# Substitutions in an antibody Fv against a stress-response A/B barrel protein

The target is a stress-response A/B barrel domain-containing protein from leotiomyceta.

Target sequence: MTTTGVMHLVLFKLKDSLTEEQVKEFCDDMLALKSLCVHHETREPYIINSSGGRDNSPEGAQGGFTHGFVVEFSNEEQRDYYVFKDPAHQAFVKKNSPRFDDVRVLDYTKSVY

Starting Fv, numbered sequentially along each chain: VH: EVQLVESGAEVKKPGSSVKVSCKASGGTFRDYLFSWVRQAPGQGLEWMGRIAVRHKIARYAQKFQGRVTITADESTSTAYMELSSLRSEDTAVYYCARDKMHRLYKITAYWGQGTTVTVSS VL: QSALTQPASVSGSLGQSVTISCTGTSSDVEDLELVSWYQQHPGKAPNLMIYDDKRNPGVSNRFSGSKSGNTASLTISGLQAEDEADYYCSSNEDMMISVFGGGTKLTVL

Here is the predicted structure of the unmutated complex.
């Protein structure tokens, strides 16, 4: 058994009232976390990869969520730091929380079923 | 149905410790966050700390840092709060609560009945 | 360090409306985060009434919450005798740390 990366999946239901510019700003802010999030001990970026975009699912199973993002970490400790302690992540939430109505999160360790 | 059942009232001497339990039902215990809130007689609510069960990550209010420990036991679906070095000022009702999430913020949504802890010589 | 300031007491007559304020002070933040409101009757646990601008399920539409800048407000319209209770606001300092206001005793005249 090997310890492998942790994938953090986040679905947002952005408010219908947002302009296209506000939607872009939200997405830019979310993707900028890869460079803004640094670990307090190492002072180095720790997010391995991040991507996301607008839903285009054809099956109608998106449950009203409009955007999805995937964030990759090397291990659970770095994911936990991001979720519970990272000040750049907390600043993102503070700025952008008024722009979404709902969020769904699912995390997994690669190859752990 | 969410249900939180706290342990019974306690009478403690100054300098000792107390450990209050909170047995939870309704849903999958490890998926939740739990808070502890106390209320001294005639006083307001005072948030003490929170635990994320699955991750075993606890955070505490600055006032209680160093004296409070919040833990959880997944096998019994029970959260615990231990307060050490008790003083008469720690006489209060201690509530456990299950949090819910709204726009990534934690909201203390479901409350236990409270546990009275009395600290007296 | 964050603190939430509420008036110690408010009063109103049956059928009238009252508003309870909750004002934040924070060295790092100008605006309040998401604010919740709790009702507590004597001898009972607090009950979540409002979170953000939403009513908790089962809560009467006589209760509404709003926020502007660093002040949140709970408005109770059509006051009834059962509304006499203590009311607390709460907010988050960060993703894991919460704080309560000092509480407001509502007296229904």
């Amino acid at each position: 058994m090997t310890t492998t990366g942790v994938m953090h999946l986040v679905l947002f239901k952005l408010k219908d009232s947002l302009t296209e510019e506000q939607v872009k700003e939200f997405c830019d802010d979310m993707l900028a976390l890869k460079s803004l999030c640094v670990h307090h001990e190492t002072r180095e970026p720790y997010i391995i990869n991040s991507s996301g975009g607008r839903d285009n699912s054809p099956e109608g199973a998106q449950g009203g969520f409009t955007h999805g993002f995937v964030v990759e970490f090397s291990n659970e400790e770095q994911r936990d730091y991001y979720v519970f302690k990272d000040p750049a992540h907390q600043a993102f939430v503070k700025k952008n929380s008024p722009r979404f109505d709902d969020v769904r999160v699912l995390d997994y360790t690669k190859s752990v079923y | 149905e969410v249900q939180l059942v706290e342990s019974g009232a306690e009478v403690k001497k100054p300098g000792s410790s107390v450990k209050v339990s909170c047995k939870a039902s309704g849903g999958t215990f490890r998926d939740y966050l739990f808070s502890w809130v106390r209320q001294a007689p005639g006083q307001g609510l005072e948030w003490m700390g929170r635990i994320a069960v699955r991750h075993k990550i606890a955070r505490y209010a600055q006032k209680f840092q160093g004296r409070v420990t919040i833990t959880a036991d997944e096998s019994t679906s029970t959260a615990y709060m231990e307060l050490s070095s008790l003083r008469s000022e720690d006489t209060a009702v201690y509530y456990c609560a299950r949090d819910k999430m709204h726009r990534l913020y934690k909201i203390t949504a479901y409350w236990g009945q409270g546990t009275t802890v009395t600290v007296s010589s | 360090q964050s603190a939430l300031t509420q008036p110690a007491s408010v009063s109103g007559s049956l059928g009238q409306s009252v508003t309870i304020s909750c004002t934040g002070t924070s060295s790092d933040v100008e605006d309040l985060e998401l604010v919740s409101w709790y009702q507590q009757h004597p001898g009972k646990a607090p009950n979540l009434m409002i979170y953000d601008d939403k009513r908790n399920p089962g809560v009467s539409n006589r209760f509404s919450g709003s926020k502007s800048g660093n002040t949140a407000s709970l408005t109770i319209s059509g006051l009834q005798a059962e509304d006499e209770a203590d009311y607390y606001c709460s907010s988050n300092e960060d993703m894991m740390i919460s704080v309560f206001g000092g509480g407001t005793k509502l007296t229904v005249l």

All structures and outcomes described here come from computation, and none has been measured in an experiment.

## 1. Heavy-chain R103F

The predicted change in binding for heavy-chain R103F is a large decrease from the starting design, which remains the incumbent. Arg103, in CDR-H3, hydrogen-bonds with both the backbone and the side chain of target Ser97 and rests against target Phe100 in the adjoining loop. Phenylalanine has neither a charge nor a side-chain donor, which may contribute to the loss. The variant cannot be placed reliably on the target, so its contacts are unknown.

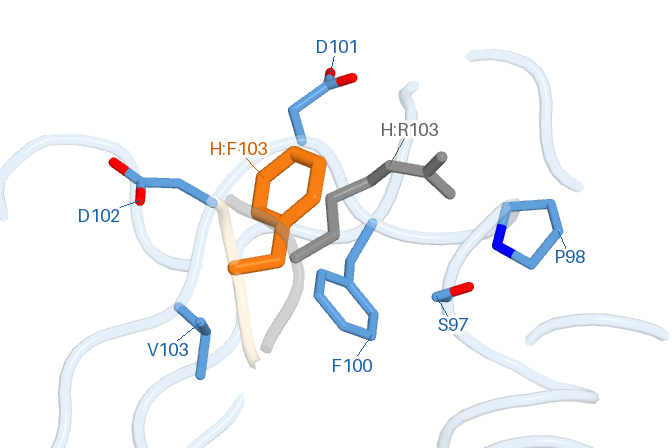
Heavy-chain R103F is shown with the old side chain in gray, the new one in orange and target residues, including Ser97 and Phe100, in blue. Here and below, any dashes link polar atoms that lie close in one sampled model; a bond that most other predictions lack is treated as absent in the text.

## 2. Heavy-chain R103Y

After heavy-chain R103Y, the modelled interface is plausibly far less stable, and the incumbent stands. Tyrosine has a hydroxyl that could in principle bond to target Ser97, yet no dependable binding geometry emerges. A donor on a rigid ring appears to be a poor replacement for a flexible, positively charged side chain.

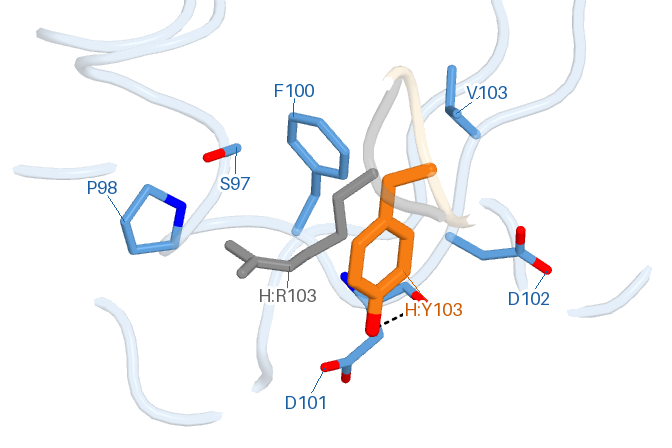
Heavy-chain R103Y is shown beside target Ser97, Pro98 and Phe100.

## 3. Heavy-chain H55F

Once heavy-chain H55F is made, the predicted interaction is undermined, so His55 stays. This CDR-H2 histidine lies against Asp80 and Phe84 on a helical part of the target. The variant's placement is too uncertain to show new contacts, but a wholly nonpolar ring may be a poor neighbour for the target carboxylate.

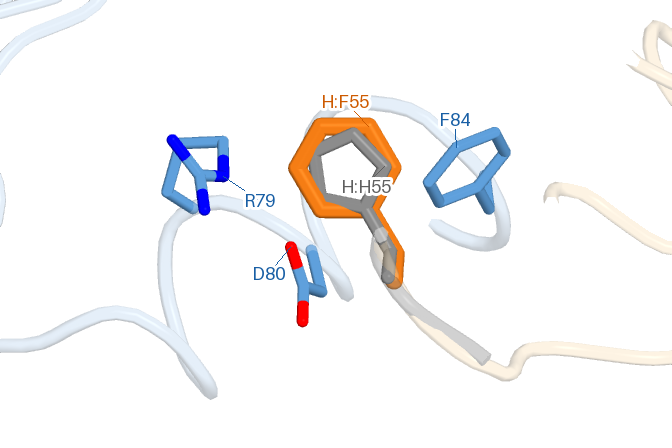
Heavy-chain H55F is shown with target Arg79, Asp80 and Phe84.

## 4. Heavy-chain Y105H

The expectation is that heavy-chain Y105H leaves binding about unchanged, and it is not adopted. Tyr105 in CDR-H3 sits against target Val93 and Ser97, which the smaller histidine only grazes. Heavy-chain Arg103 also loses a hydrogen bond to target Ser97, while light-chain Met95 gains contact with target Val83. These shifts may offset one another.

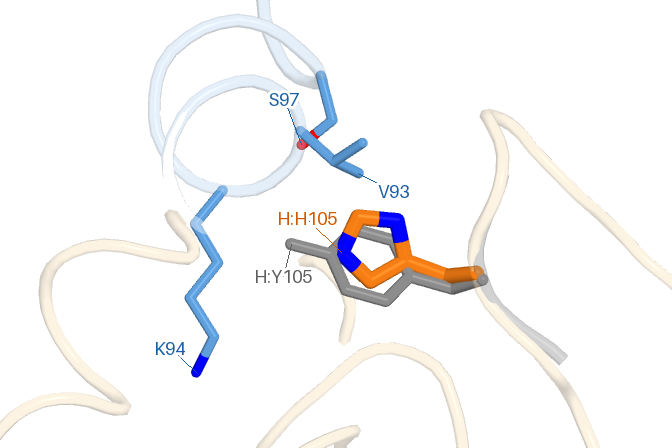
Heavy-chain Y105H is shown with target Val93, Lys94 and Ser97.

## 5. Heavy-chain R103E

Versus the incumbent, heavy-chain R103E is predicted to bind far worse and is dropped. No trustworthy complex shows what replaces the arginine's contacts with target Ser97 and Phe100. Glutamate's carboxylate cannot donate to a backbone carbonyl, and it may be repelled by the nearby target Asp101 and Asp102.

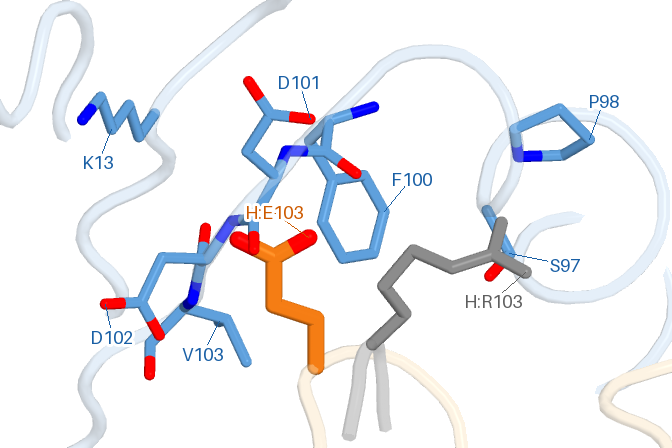
Heavy-chain R103E is laid onto the earlier design's pose, near target Ser97, Phe100, Asp101 and Asp102.

## 6. Heavy-chain R103W

The heavy-chain R103W variant is computed to be a much weaker binder than the incumbent, which is retained. Its position on the target is unresolved. Tryptophan offers a broad surface that might cover target Phe100, but it fares like the other aromatics, suggesting that ring area cannot make up for arginine's charge and its bonds to target Ser97.

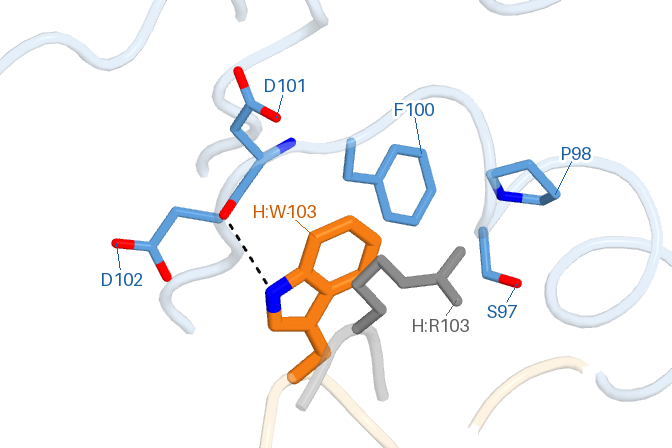
Heavy-chain R103W is shown beside target Ser97, Pro98 and Phe100.

## 7. Heavy-chain R103K

For heavy-chain R103K, the predicted change in binding is an increase, and this variant becomes the incumbent. Lysine keeps the packing against target Phe100. Whereas arginine's hydrogen bonds all involve target Ser97, lysine bonds to the backbones of both Ser97 and Phe100. Its compact ammonium group plausibly fits these carbonyls better than a broad guanidinium does, despite lying close to the like charge of target Lys15.

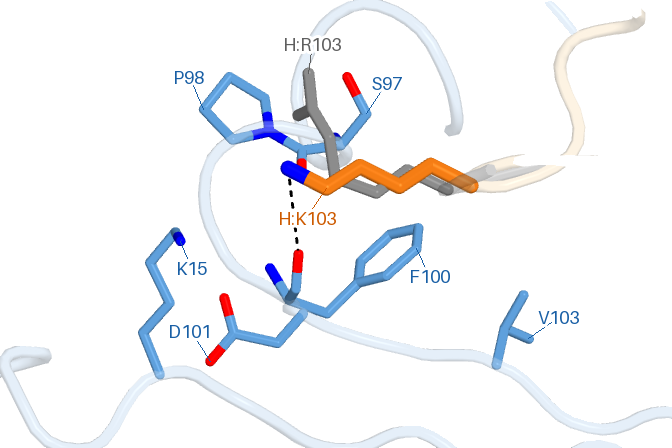
Heavy-chain R103K is shown with target Lys15, Ser97 and Phe100.

## 8. Light-chain M96W

The modelled interface after light-chain M96W is plausibly more stable, and the substitution is carried forward. Met96 in CDR-L3 contacts target Phe84. Tryptophan covers both Val83 and Phe84 of the target and hydrogen-bonds to the Val83 backbone. The indole's larger surface and NH donor seem to outweigh a lost contact between heavy-chain His55 and target Asp80.

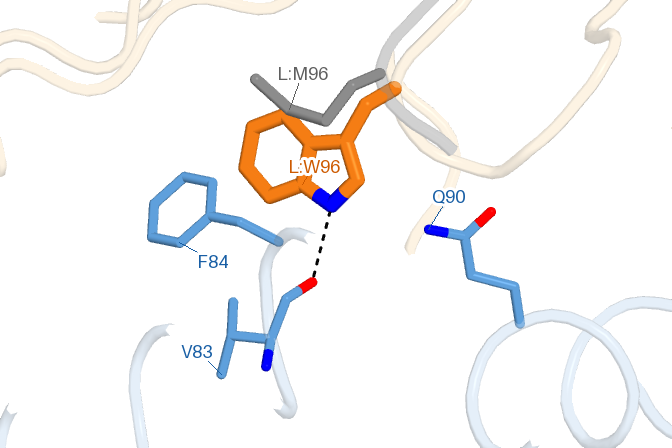
Light-chain M96W is shown with target Val83, Phe84 and Gln90.

## 9. Heavy-chain A52Y

With heavy-chain A52Y in place, the predicted interaction is roughly preserved, and the incumbent keeps Ala52. Either side chain at this CDR-H2 position meets target Phe84. Elsewhere, heavy-chain Lys103 gains packing with target Ser97, while heavy-chain Ile57 loses contact with target Asp80. The larger ring appears to be tolerated but reaches no new partner.

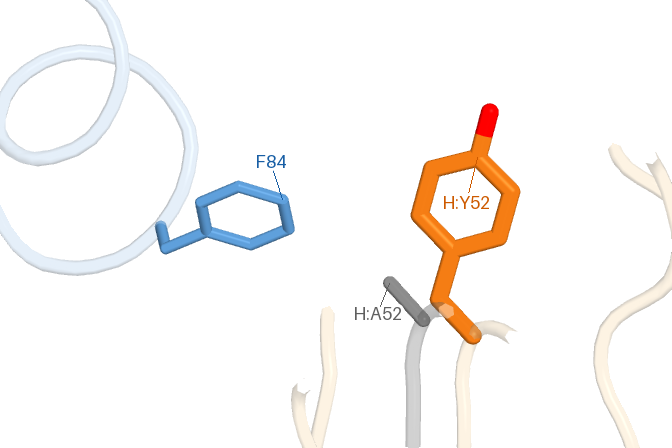
Heavy-chain A52Y is shown beside target Phe84.

## 10. Heavy-chain K103A

Heavy-chain K103A is expected to weaken binding, so Lys103 stays. Alanine still touches target Phe100 but loses the hydrogen bonds to the backbones of target Ser97 and Phe100. This suggests that lysine's reach and charged tip supply something that a small nonpolar contact does not.

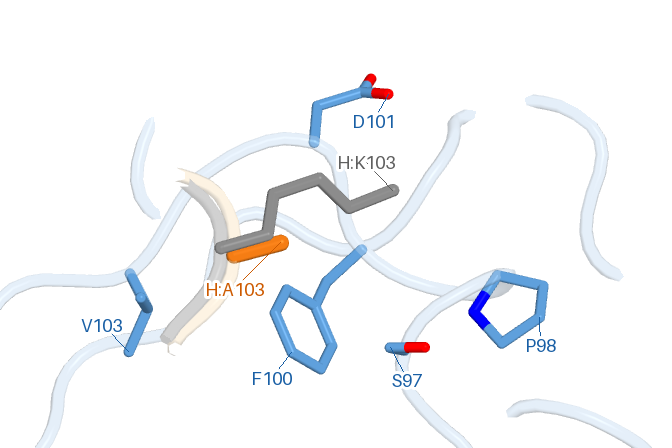
Heavy-chain K103A is shown with target Ser97, Phe100 and Asp101.

## 11. Heavy-chain K103F

Compared with the incumbent, heavy-chain K103F is predicted to bind far worse and is set aside. The ring gives up lysine's backbone hydrogen bonds and its contact with target Phe100, settling instead against target Asp101 and Asp102. Those acidic residues are probably poor partners for a nonpolar ring. A new hydrogen bond from heavy-chain Tyr105 to target Ser97 does not appear to compensate.

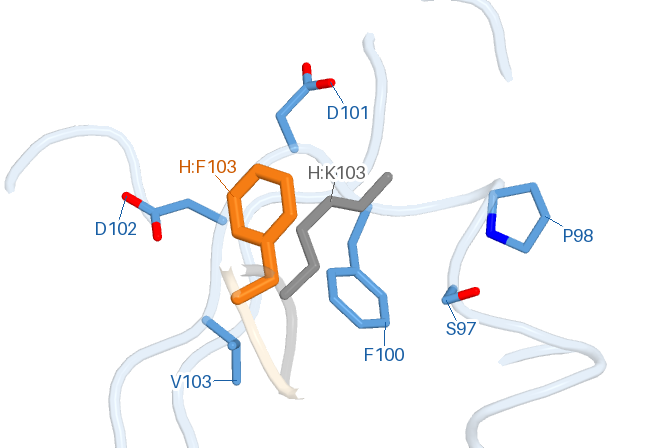
Heavy-chain K103F is shown with target Ser97, Phe100, Asp101 and Asp102.

## 12. Light-chain E33A

The light-chain E33A variant is predicted to be a stronger binder than the incumbent and replaces it. Glu33 in CDR-L1 lies against target Lys94 without forming a salt bridge, and alanine hardly reaches that residue. Meanwhile, the backbone of light-chain Asp31 gains a hydrogen bond to target Lys94, and heavy-chain Lys103 gains packing with target Ser97 and Asp101. Alanine's own contacts do not explain the gain, which may come from letting neighbouring residues settle more favourably.

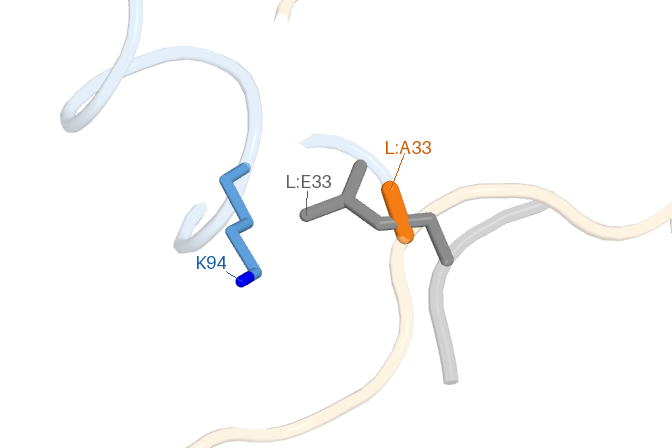
Light-chain E33A is shown beside target Lys94.

## 13. Heavy-chain H55N

The computed effect of heavy-chain H55N is an increase in binding, making this variant the incumbent. Histidine at this stage contacts only target Phe84. Asparagine keeps that contact and adds a hydrogen bond to target Asp80, although heavy-chain Lys103 loses its contact with target Asp101. A small amide donor plausibly suits the carboxylate, consistent with the predicted loss when phenylalanine occupies this position.

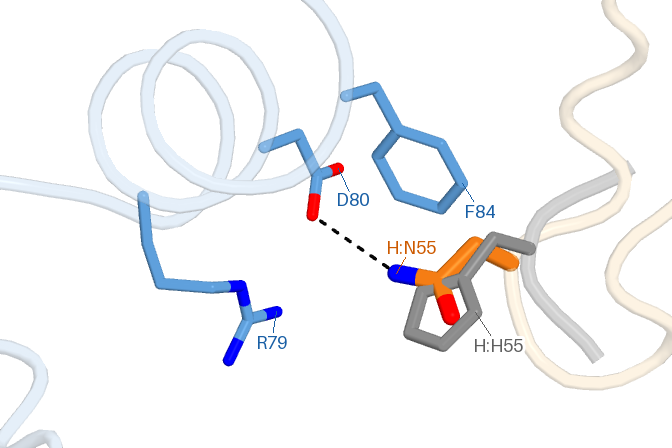
Heavy-chain H55N is shown with target Arg79, Asp80 and Phe84.

## 14. Light-chain E30D

After light-chain E30D, the modelled interface is plausibly about as stable as before, and the incumbent is kept. Glu30 in CDR-L1 forms a salt bridge with target Lys94, whereas the shorter aspartate makes no persistent contact with the target. The contacts do not explain why losing the bridge costs so little.

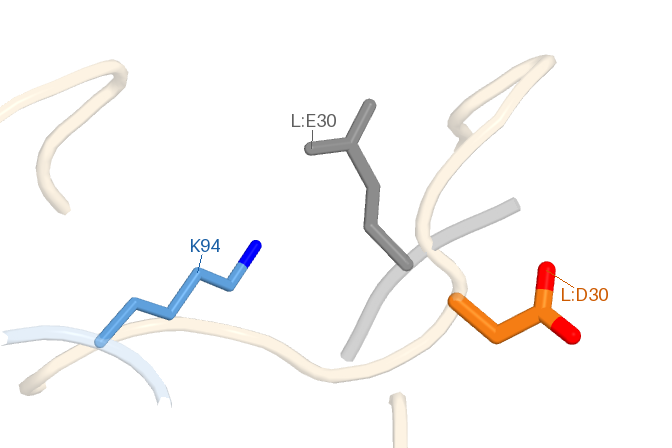
Light-chain E30D is shown beside target Lys94.

## Final design

The best design combines heavy-chain H55N/R103K with light-chain E33A/M96W. It is predicted to bind far better than the starting Fv, and its interface is modelled with confidence.

Final sequence: VH: EVQLVESGAEVKKPGSSVKVSCKASGGTFRDYLFSWVRQAPGQGLEWMGRIAVRNKIARYAQKFQGRVTITADESTSTAYMELSSLRSEDTAVYYCARDKMHKLYKITAYWGQGTTVTVSS VL: QSALTQPASVSGSLGQSVTISCTGTSSDVEDLALVSWYQQHPGKAPNLMIYDDKRNPGVSNRFSGSKSGNTASLTISGLQAEDEADYYCSSNEDMWISVFGGGTKLTVL

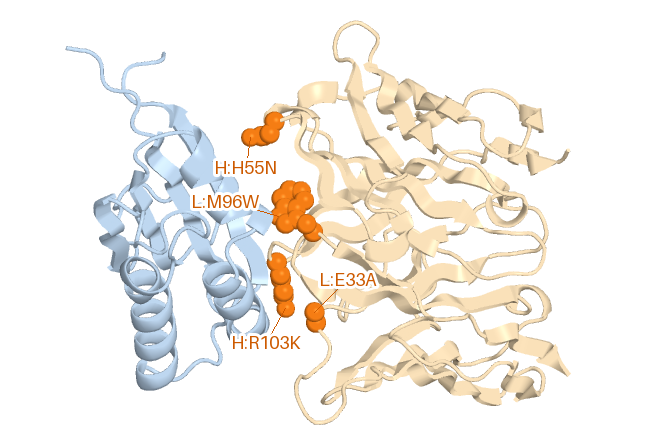
The final complex is shown with the target in pale blue, the binder in pale orange and the side chains that differ from the start as orange spheres.

## What the target wants from a binder

Beside target Ser97 and Phe100, the predictions favour a flexible, positively charged side chain at heavy-chain position 103, with lysine ahead of arginine. Lysine's backbone hydrogen bonds are absent from the final model, where it still contacts target Phe100, so the preference is clearer than its mechanism. Heavy-chain Met101, Leu104 and Tyr105 together cover the hydrophobic target residues Val93 and Val103.

Around target Phe84, the predictions favour packing combined with hydrogen-bond donors: light-chain Trp96 for the target Val83 backbone and heavy-chain Asn55 for target Asp80. Heavy-chain Ile57 and Arg59 also engage this patch, and light-chain Asp94 and Met95 meet target Gln90, but no trial tests these positions.

Near target Lys94, alanine is favoured over glutamate at light-chain position 33, while the salt bridge from light-chain Glu30 appears dispensable. Neither tyrosine at heavy-chain position 52 nor histidine at 105 offers a predicted advantage. The predictions argue most strongly against aromatic residues or glutamate at heavy-chain position 103, and also against alanine there and phenylalanine at heavy-chain position 55.